Minibinder variants against a CZB domain-containing protein

The target was a CZB domain-containing protein from Betaproteobacteria.

Target sequence: MGFFGSSREVEALREQVKRLEHSLDSERHANGELRAEIEAQARECEQARERVGMFESLFKQLTVYSGSLTDVQRTFEALAANLTEEKVAAAKSTDSADQSAAAIDSISGSLDRLAGETRETAGSVQQLNQRAGQIGGIVQLIREIADQTNLLALNAAIEAARAGEQGRGFAVVADEVRKLAERTATATNEISDLVTAIQGETGKTQVTIEALSDKASAAAEDGRTARESMGDLCALARQMAAVMQGAAVRSFVELAKFDHLIFKMEVYRAVAGHSDKTASELSSHTSCRLGKWYNEGQGKSFGHLPAYRALDVPHAKVHTSGKQALELAAGGRFDEAVHALEQMESGSADVMRSLQELSEHAHP

Starting binder sequence: SDELYDAALYMVFREAVNRAEELARQMKREGKSKKRVKRYIKLWITLLEYLLERQAKTEKGRKKIRRLMRRLDNV

The predicted pose of the binder on its target:
């Protein structure tokens, strides 16, 4: 094996070393690029994690916001209940006013009858006065007869005295007749005084009866004025009840809007993983407050309104789509869950429009 | 909150005042006497004062609603 064989082996090894050095340098460069790529992906992952953390913090603040919505919800619930109570009280006042009007009519009728009876009594008292005047005239005639009898008896007593012993029997009779005439005059004077007293009392009674008749007529007129006032009060009570009812319905409409804002908030929190509420724990469109009002409550009185009839389909869509979003999110089907949330918001917009329209026309 | 309640109550009273004014104008168009219209408005004021005392939660809200009710003094 010559020196050429040894020289040829050295060149082959040098070429192999050169190839290996080039391959090693190429692997070092590829390794450096892979490490740089890993570091770039690590930063992108950290930035994505920071964004997720920020979104989680934002969703936590929705719980605080939900508390504010609950405060508004409670305000409208209290107002609707209080206004309904005032409507009922106003309706009850209508019944009381009607009863008072009937009682006033009865009293006014009794006062008119009293005024008539008082006038009849005045006629009887005037007739009594006339009869007393007639008695007074008769008594005066008896007095004149008594005075004339007294004079006749005096003359007879004089003639009996003039006749001496023959006239003694006539003198006794004449004096007795004279005494009887004096007693008659005294008795007629006493009767005349009684007649005057009766006429004084009948005159006084006449004045009293006329005052009573005037008072009865004035009281009957006051009763008719009071009855008119009861009619006005009844009309006002009906108007107040209508205002209270309209305001109560508008307050309930706002309450129903806030109920569904809170419902949607719970759906979003649960989809985002900030609540463990399941689809079965969400209310249906028939079991929520609006649903109960619509199917079983005071809502039925609005069945003639287009806005009332337009509520049921989109209301059902809100609850059904909200439940579906939770089911899909629980299954990891987040793209389909977002589509369900879009349907929920579409139904919600229609519910809010129909509720607003209902509140503007809410006169059952 | 009491302040929010009184703000919502103000809207109810505004509707009641508007209704009272509207009906008073209707009564005048129908030829009702000035005495009868005045009596009707006085009844509205009396009942609204009663309702205000029962329902308003704050003195500030009560004062604001009373200012609104003064519109009926000019009917």
């Amino acid at each position: 094996m010559g020196f050429f064989g040894s020289s040829r082996e050295v060149e082959a090894l040098r070429e192999q070393v050169k190839r290996l050095e080039h391959s090693l340098d190429s692997e070092r460069h590829a390794n450096g690029e892979l490490r740089a790529e890993i570091e770039a992906q690590a930063r992108e992952c950290e930035q994505a994690r920071e964004r997720v953390g920020m979104f989680e913090s934002l969703f936590k603040q929705l719980t605080v916001y939900s508390g504010s919505l609950t405060d508004v919800q409670r305000t409208f619930e209290a107002l609707a209940a209080n206004l309904t109570e005032e409507k009922v009280a106003a309706a009850k006042s209508t019944d009381s006013a009607d009863q008072s009007a009937a009682a006033i009519d009865s009293i006014s009728g009794s006062l008119d009858r009293l005024a008539g009876e008082t006038r009849e009594t005045a006629g009887s008292v005037q007739q009594l006065n006339q009869r007393a005047g007639q008695i007074g005239g008769i008594v005066q005639l008896i007095r004149e007869i008594a005075d004339q009898t007294n004079l006749l008896a005096l003359n007879a007593a004089i003639e009996a005295a003039r006749a001496g012993e023959q006239g003694r029997g006539f003198a006794v009779v004449a004096d007795e007749v004279r005494k009887l005439a004096e007693r008659t005059a005294t008795a007629t004077n006493e009767i005349s005084d009684l007649v005057t007293a009766i006429q004084g009392e009948t005159g006084k009674t006449q004045v009293t009866i006329e005052a009573l008749s005037d008072k009865a007529s004035a009281a009957a007129e006051d009763g008719r004025t009071a009855r008119e006032s009861m009619g006005d009060l009844c009309a006002l009570a009906r108007q107040m009840a209508a205002v209270m009812q309209g305001a109560a319905v508008r307050s309930f409409v706002e309450l129903a809007k806030f109920d569904h804002l809170i419902f949607k908030m719970e759906v979003y929190r649960a989809v985002a993983g900030h609540s463990d509420k399941t689809a079965s724990e969400l209310s249906s469109h028939t079991s929520c407050r609006l649903g109960k009002w619509y199917n079983e409550g005071q809502g039925k009185s609005f069945g003639h309104l287009p806005a009332y009839r337009a509520l049921d389909v989109p209301h059902a869509k809100v609850h059904t789509s909200g439940k579906q979003a939770l089911e899909l999110a629980a299954g990891g089907r987040f793209d389909e869950a977002v589509h369900a949330l879009e349907q929920m918001e579409s139904g919600s917009a229609d519910v809010m429009r129909s509720l607003q329209e209902l509140s503007e026309h809410a006169h059952p | 909150s009491d302040e929010l309640y009184d703000a919502a109550l103000y809207m109810v009273f505004r509707e009641a005042v508007n209704r009272a004014e509207e009906l008073a104008r209707q009564m005048k168009r129908e030829g009702k006497s000035k005495k009868r219209v005045k009596r009707y408005i006085k009844l509205w004021i009396t009942l609204l004062e009663y309702l205000l005392e029962r329902q308003a939660k704050t003195e500030k809200g009560r004062k604001k609603i009373r200012r609104l009710m003064r519109r009926l003094d000019n009917v």

All structures and binding effects here were computed rather than measured, and may be mistaken.

Round 1 made two substitutions in the binder, A16W and W44L, and the variant ranked far worse than the start. W44, on the binder's second helix, had rested against target residues L236, Q239 and M240, while A16, on the first helix, only grazed the target's V243. The variant could not be placed reliably on the target, so its contacts were unknown. Leucine may have covered too little of the patch under the tryptophan, or the bulky new residue at 16 may have lacked room. The starting sequence remained the working design.

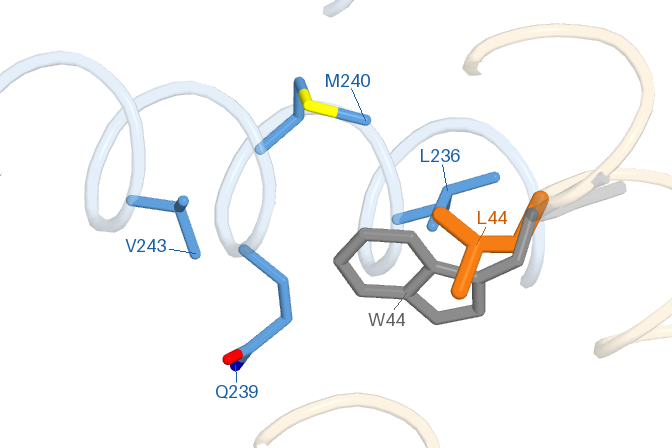
W44L laid onto the earlier design's pose near target L236, Q239, M240 and V243, with the old side chain in gray, the new one in orange and target residues in blue. Here and below, any dashes link polar atoms that lie close in one sampled model; the discussion ignores those that don't recur across predictions.

In round 2, A8L on the first helix was predicted to boost binding. Alanine had only just reached the target's L79, whereas leucine packed against both L79 and F76. The longer side chain probably filled a gap and buried more nonpolar surface. A8L became part of the working design.

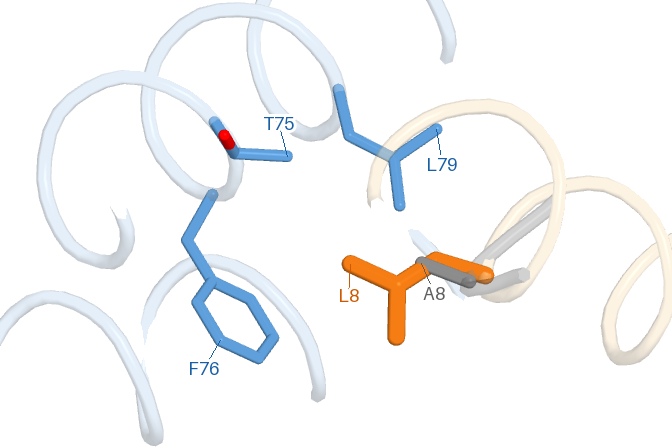
A8L with target residues T75, F76 and L79.

Round 3 tried Y5R, which was computed to be highly unfavorable. This first-helix tyrosine had lain against target T75, A78 and L79 and formed a hydrogen bond to N82. With arginine, no dependable binding arrangement emerged. Arginine can donate hydrogen bonds, but its flexible, charged side chain was probably a poor replacement for a flat ring on this largely nonpolar surface. Y5 was retained.

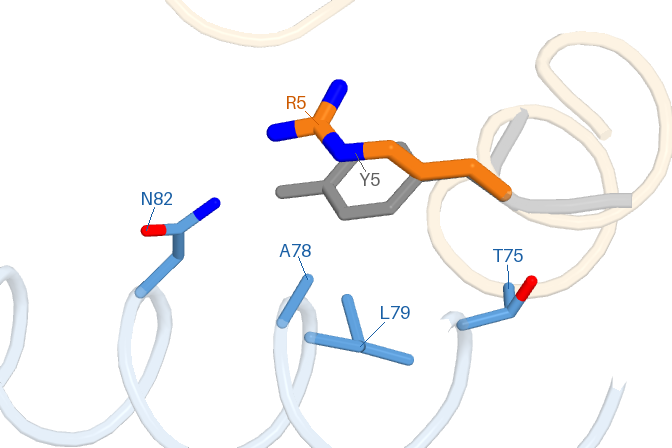
Y5R overlaid on the earlier design's pose, beside target T75, A78, L79 and N82.

Y40K and L51N, both on the second helix, were paired in round 4 and were expected to hurt binding severely. The binder's Y40 had made only glancing contact with target D232, L236 and Q239, while L51 had packed against target E86 and M240. The variant's position on the target was uncertain. A polar asparagine at 51 plausibly gave up useful hydrophobic packing, although the loss of the ring at 40 could also have mattered. Neither substitution was kept.

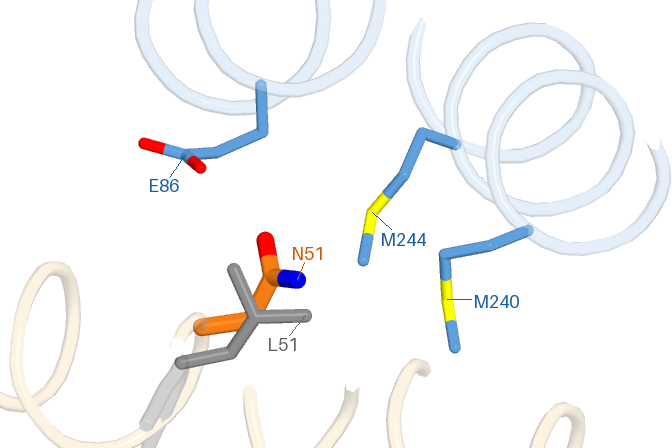
L51N with target residues E86, M240 and M244.

With L8G in round 5, the binder was predicted to bind much more weakly than the working design. Glycine removed the side chain that had met target F76 and L79, and the complex could no longer be modelled with confidence. Its flexible backbone may also have loosened the first helix. Taken with round 2, this suggested that position 8 benefited from a sizeable hydrophobic residue, and leucine stayed.

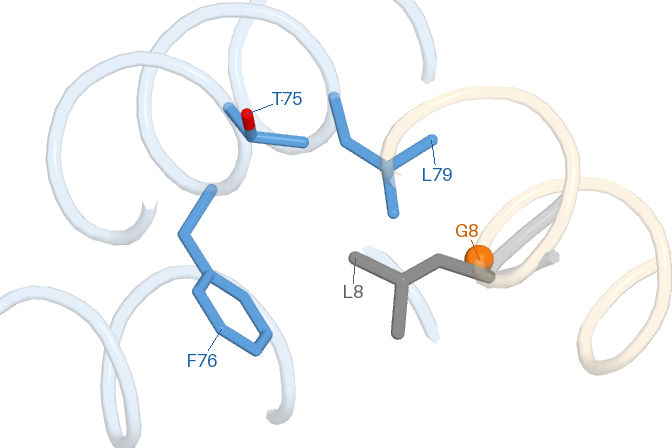
L8G placed on the earlier design's pose, with target T75, F76 and L79.

Round 6 introduced R39L on the second helix, a substitution predicted to diminish binding sharply. The arginine had formed salt bridges with the target's E228 and D232, and the leucine variant had no well-defined placement. Leucine cannot pair with carboxylates, so the likely cost was lost attraction to this acidic patch. The working design kept R39.

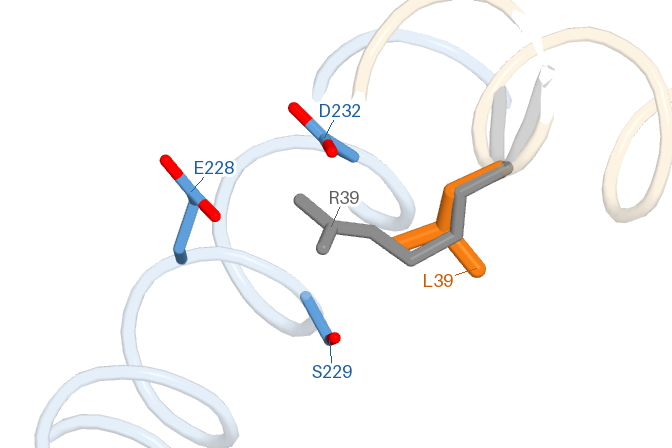
R39L superimposed on the earlier design's pose, near target E228, S229 and D232.

The round 7 variant carried R36N and R39N and ranked far below the working design. Both second-helix arginines had made salt bridges to target D232, and R39 also reached target E228. The new model was too uncertain to show what replaced them. Asparagine is polar but short and neutral, which suggested that polarity alone did not satisfy this patch, though the share of each substitution was unknown. Both were dropped.

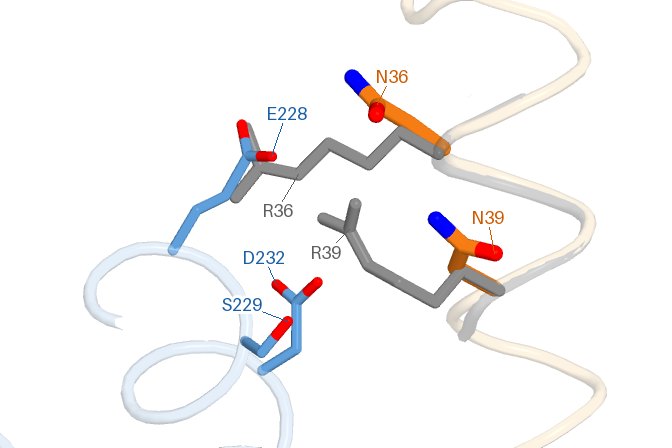
R36N and R39N laid onto the earlier design's pose, with target E228, S229 and D232.

In round 8, L4D near the start of the first helix was computed to be strongly unfavorable. Leucine had sat against target V72 and T75, whereas aspartate merely brushed T75. Elsewhere, the binder's V12 lost its contact with target M244, and its Y40 gained one with target L236. A short, charged side chain probably suited the surface around V72 poorly, and the distant changes hinted at a shift in how the binder sat. The working design was unchanged.

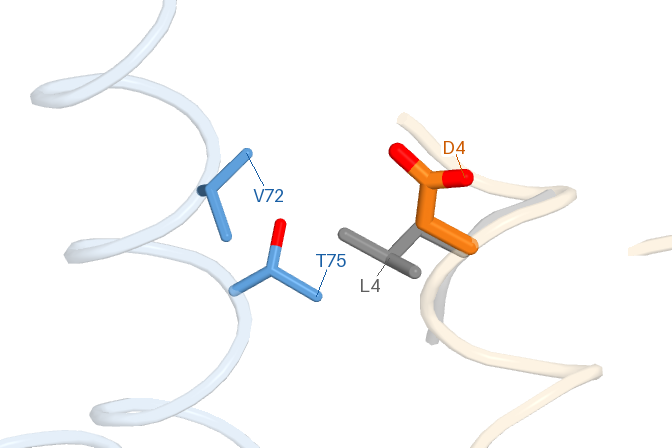
L4D with target residues V72 and T75.

Round 9 tested L4S at the same position, and it too ranked far worse. The leucine that had covered target V72 and T75 was gone, and no trustworthy pose was found for the variant. Since serine is uncharged, the simplest reading of both rounds was that losing the hydrophobic side chain was costly with or without an added charge. L4 stayed in place.

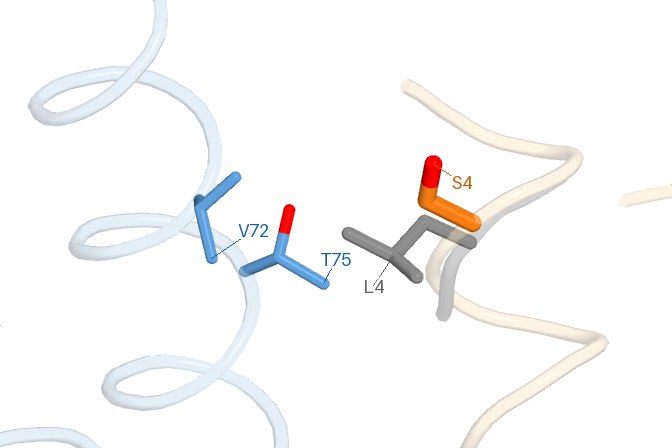
L4S with target residues V72 and T75.

Round 10 combined K42Q and L47F on the second helix, and together they were expected to help binding. Position 42 had no consistent contact with the target as either lysine or glutamine. At 47, phenylalanine packed against target L236 and M240, just as leucine had, while the binder's L51 lost its contact with M240. The larger ring may have filled that hydrophobic surface more fully, but the contacts did not explain the gain, and neither substitution was tested alone. Both entered the working design.

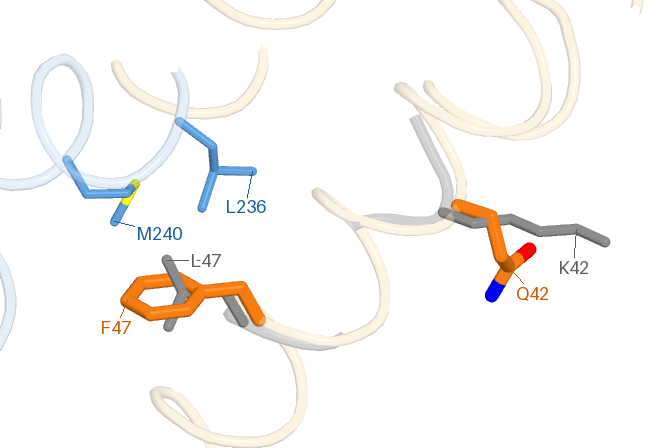
L47F and K42Q with target residues L236 and M240.

L8K and L51F followed in round 11 and were predicted to diminish binding greatly. In the working design, L8 lay against target F76 and L79, and L51 against target E86 and M244. The variant gave no reliable complex to compare. Lysine would have brought a charge to a nonpolar patch, and phenylalanine might have been too bulky at 51. Either could have accounted for the result, and both leucines were retained.

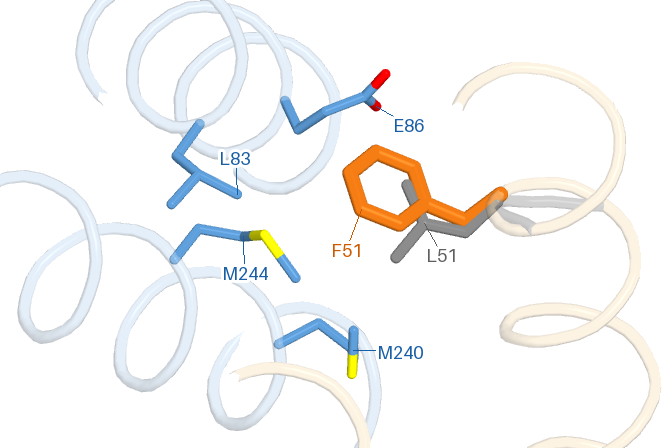
L51F overlaid on the earlier design's pose, among target L83, E86, M240 and M244.

Round 12 made the substitution R39V, giving a variant predicted to bind more weakly. The arginine's salt bridge to target E228 disappeared, valine made no lasting contact in its place, and the binder's nearby R36 stopped packing against E228. The penalty was milder than for R39L, although the working design had changed in between. Both results pointed to a need for a long, positively charged side chain here, and R39 was kept.

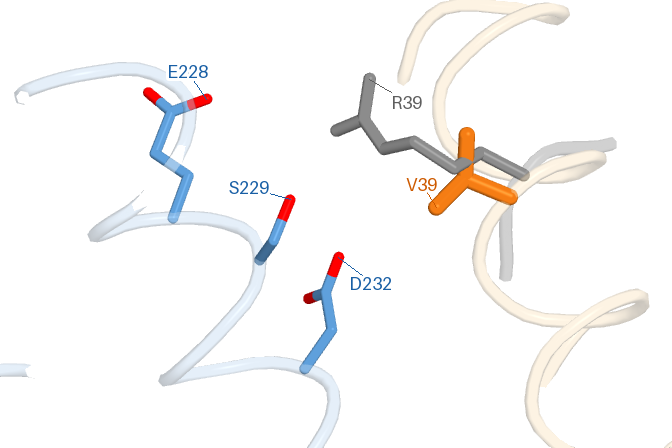
R39V with target residues E228, S229 and D232.

In round 13, L43M on the second helix was computed to be favorable. Leucine had packed against target D232 and L233, and methionine lay against S229 and D232 instead. Its unbranched, flexible chain may have fitted the edge of the acidic patch more comfortably, though this exchange of neighbors offered no clear explanation. L43M was carried into the working design.

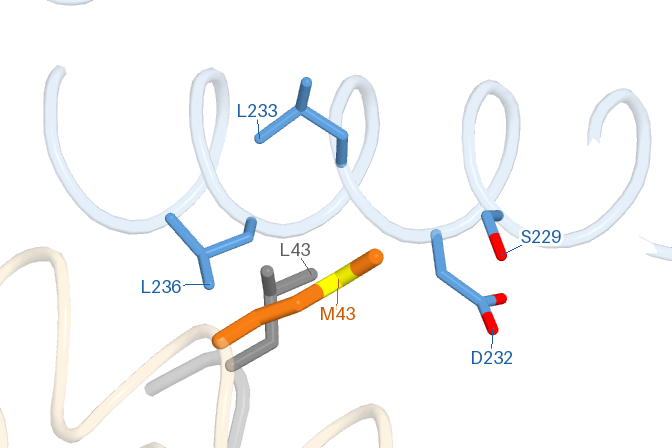
L43M with target residues S229, D232, L233 and L236.

W44F, in round 14, ranked worse than the working design. Phenylalanine preserved the packing against target L236 and M240 but did not reach Q239 as tryptophan had. The binder's R19 also lost its hydrogen bond to Q239, its L23 lost contact with the same residue, and its M43 came away from target S229. The larger indole may have helped hold Q239 where the first helix could engage it, a reading also consistent with the variant containing W44L in round 1. W44 was retained.

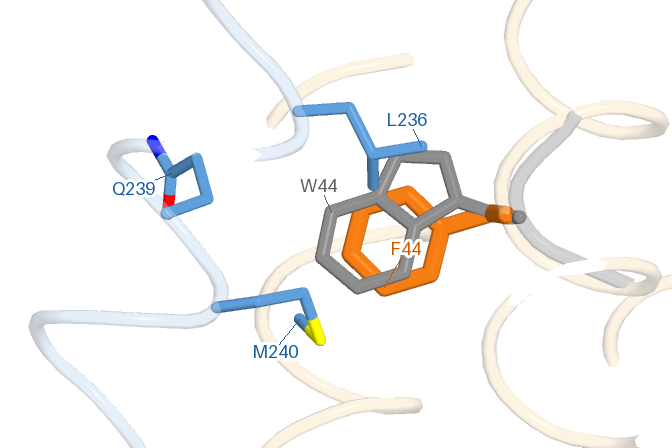
W44F with target residues L236, Q239 and M240.

The best design overall was the working design from round 13, carrying A8L, K42Q, L43M and L47F. It ranked far better than the start, and its interface was predicted with confidence.

Final binder sequence: SDELYDALLYMVFREAVNRAEELARQMKREGKSKKRVKRYIQMWITFLEYLLERQAKTEKGRKKIRRLMRRLDNV

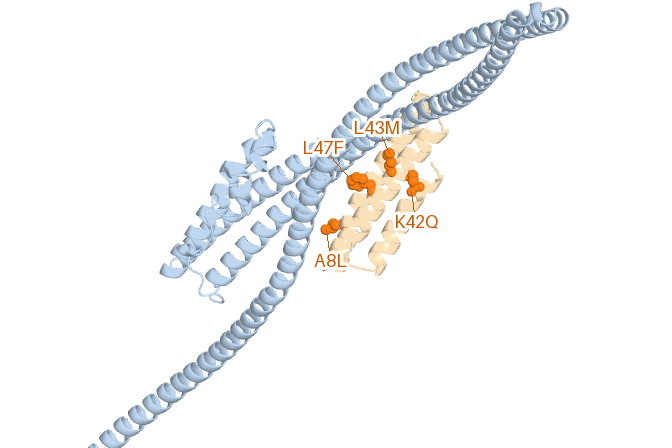
The whole final complex, with the target in pale blue, the binder in pale orange and the side chains that differ from the start as orange spheres.

Against this target, the predictions favored a hydrophobic face spread over two binder helices and bordered by charged and polar contacts. On the first helix, that meant leucine at 4 for target V72 and T75, tyrosine at 5 for the target surface from T75 to N82, and leucine at 8 for target F76 and L79. On the second, they favored tryptophan at 44 over target L236, Q239 and M240, methionine at 43 beside target S229 and D232, and arginine at 39 facing target E228 and D232. Binder R36, F47 and L51 belonged to the preferred interface too, but were only tested in paired substitutions. The final model also placed binder V12 against target L83 and A247, binder E15 with target R250, and binder R54 and Q55 with target E86, although these positions were never varied.

The predictions argued against small or polar residues at binder positions 4 and 8, arginine in place of the ring at 5, neutral replacements for the arginine at 39, and a smaller side chain at 44. They favored substantial hydrophobic side chains where the target was nonpolar, with positive charge kept opposite its acidic patch.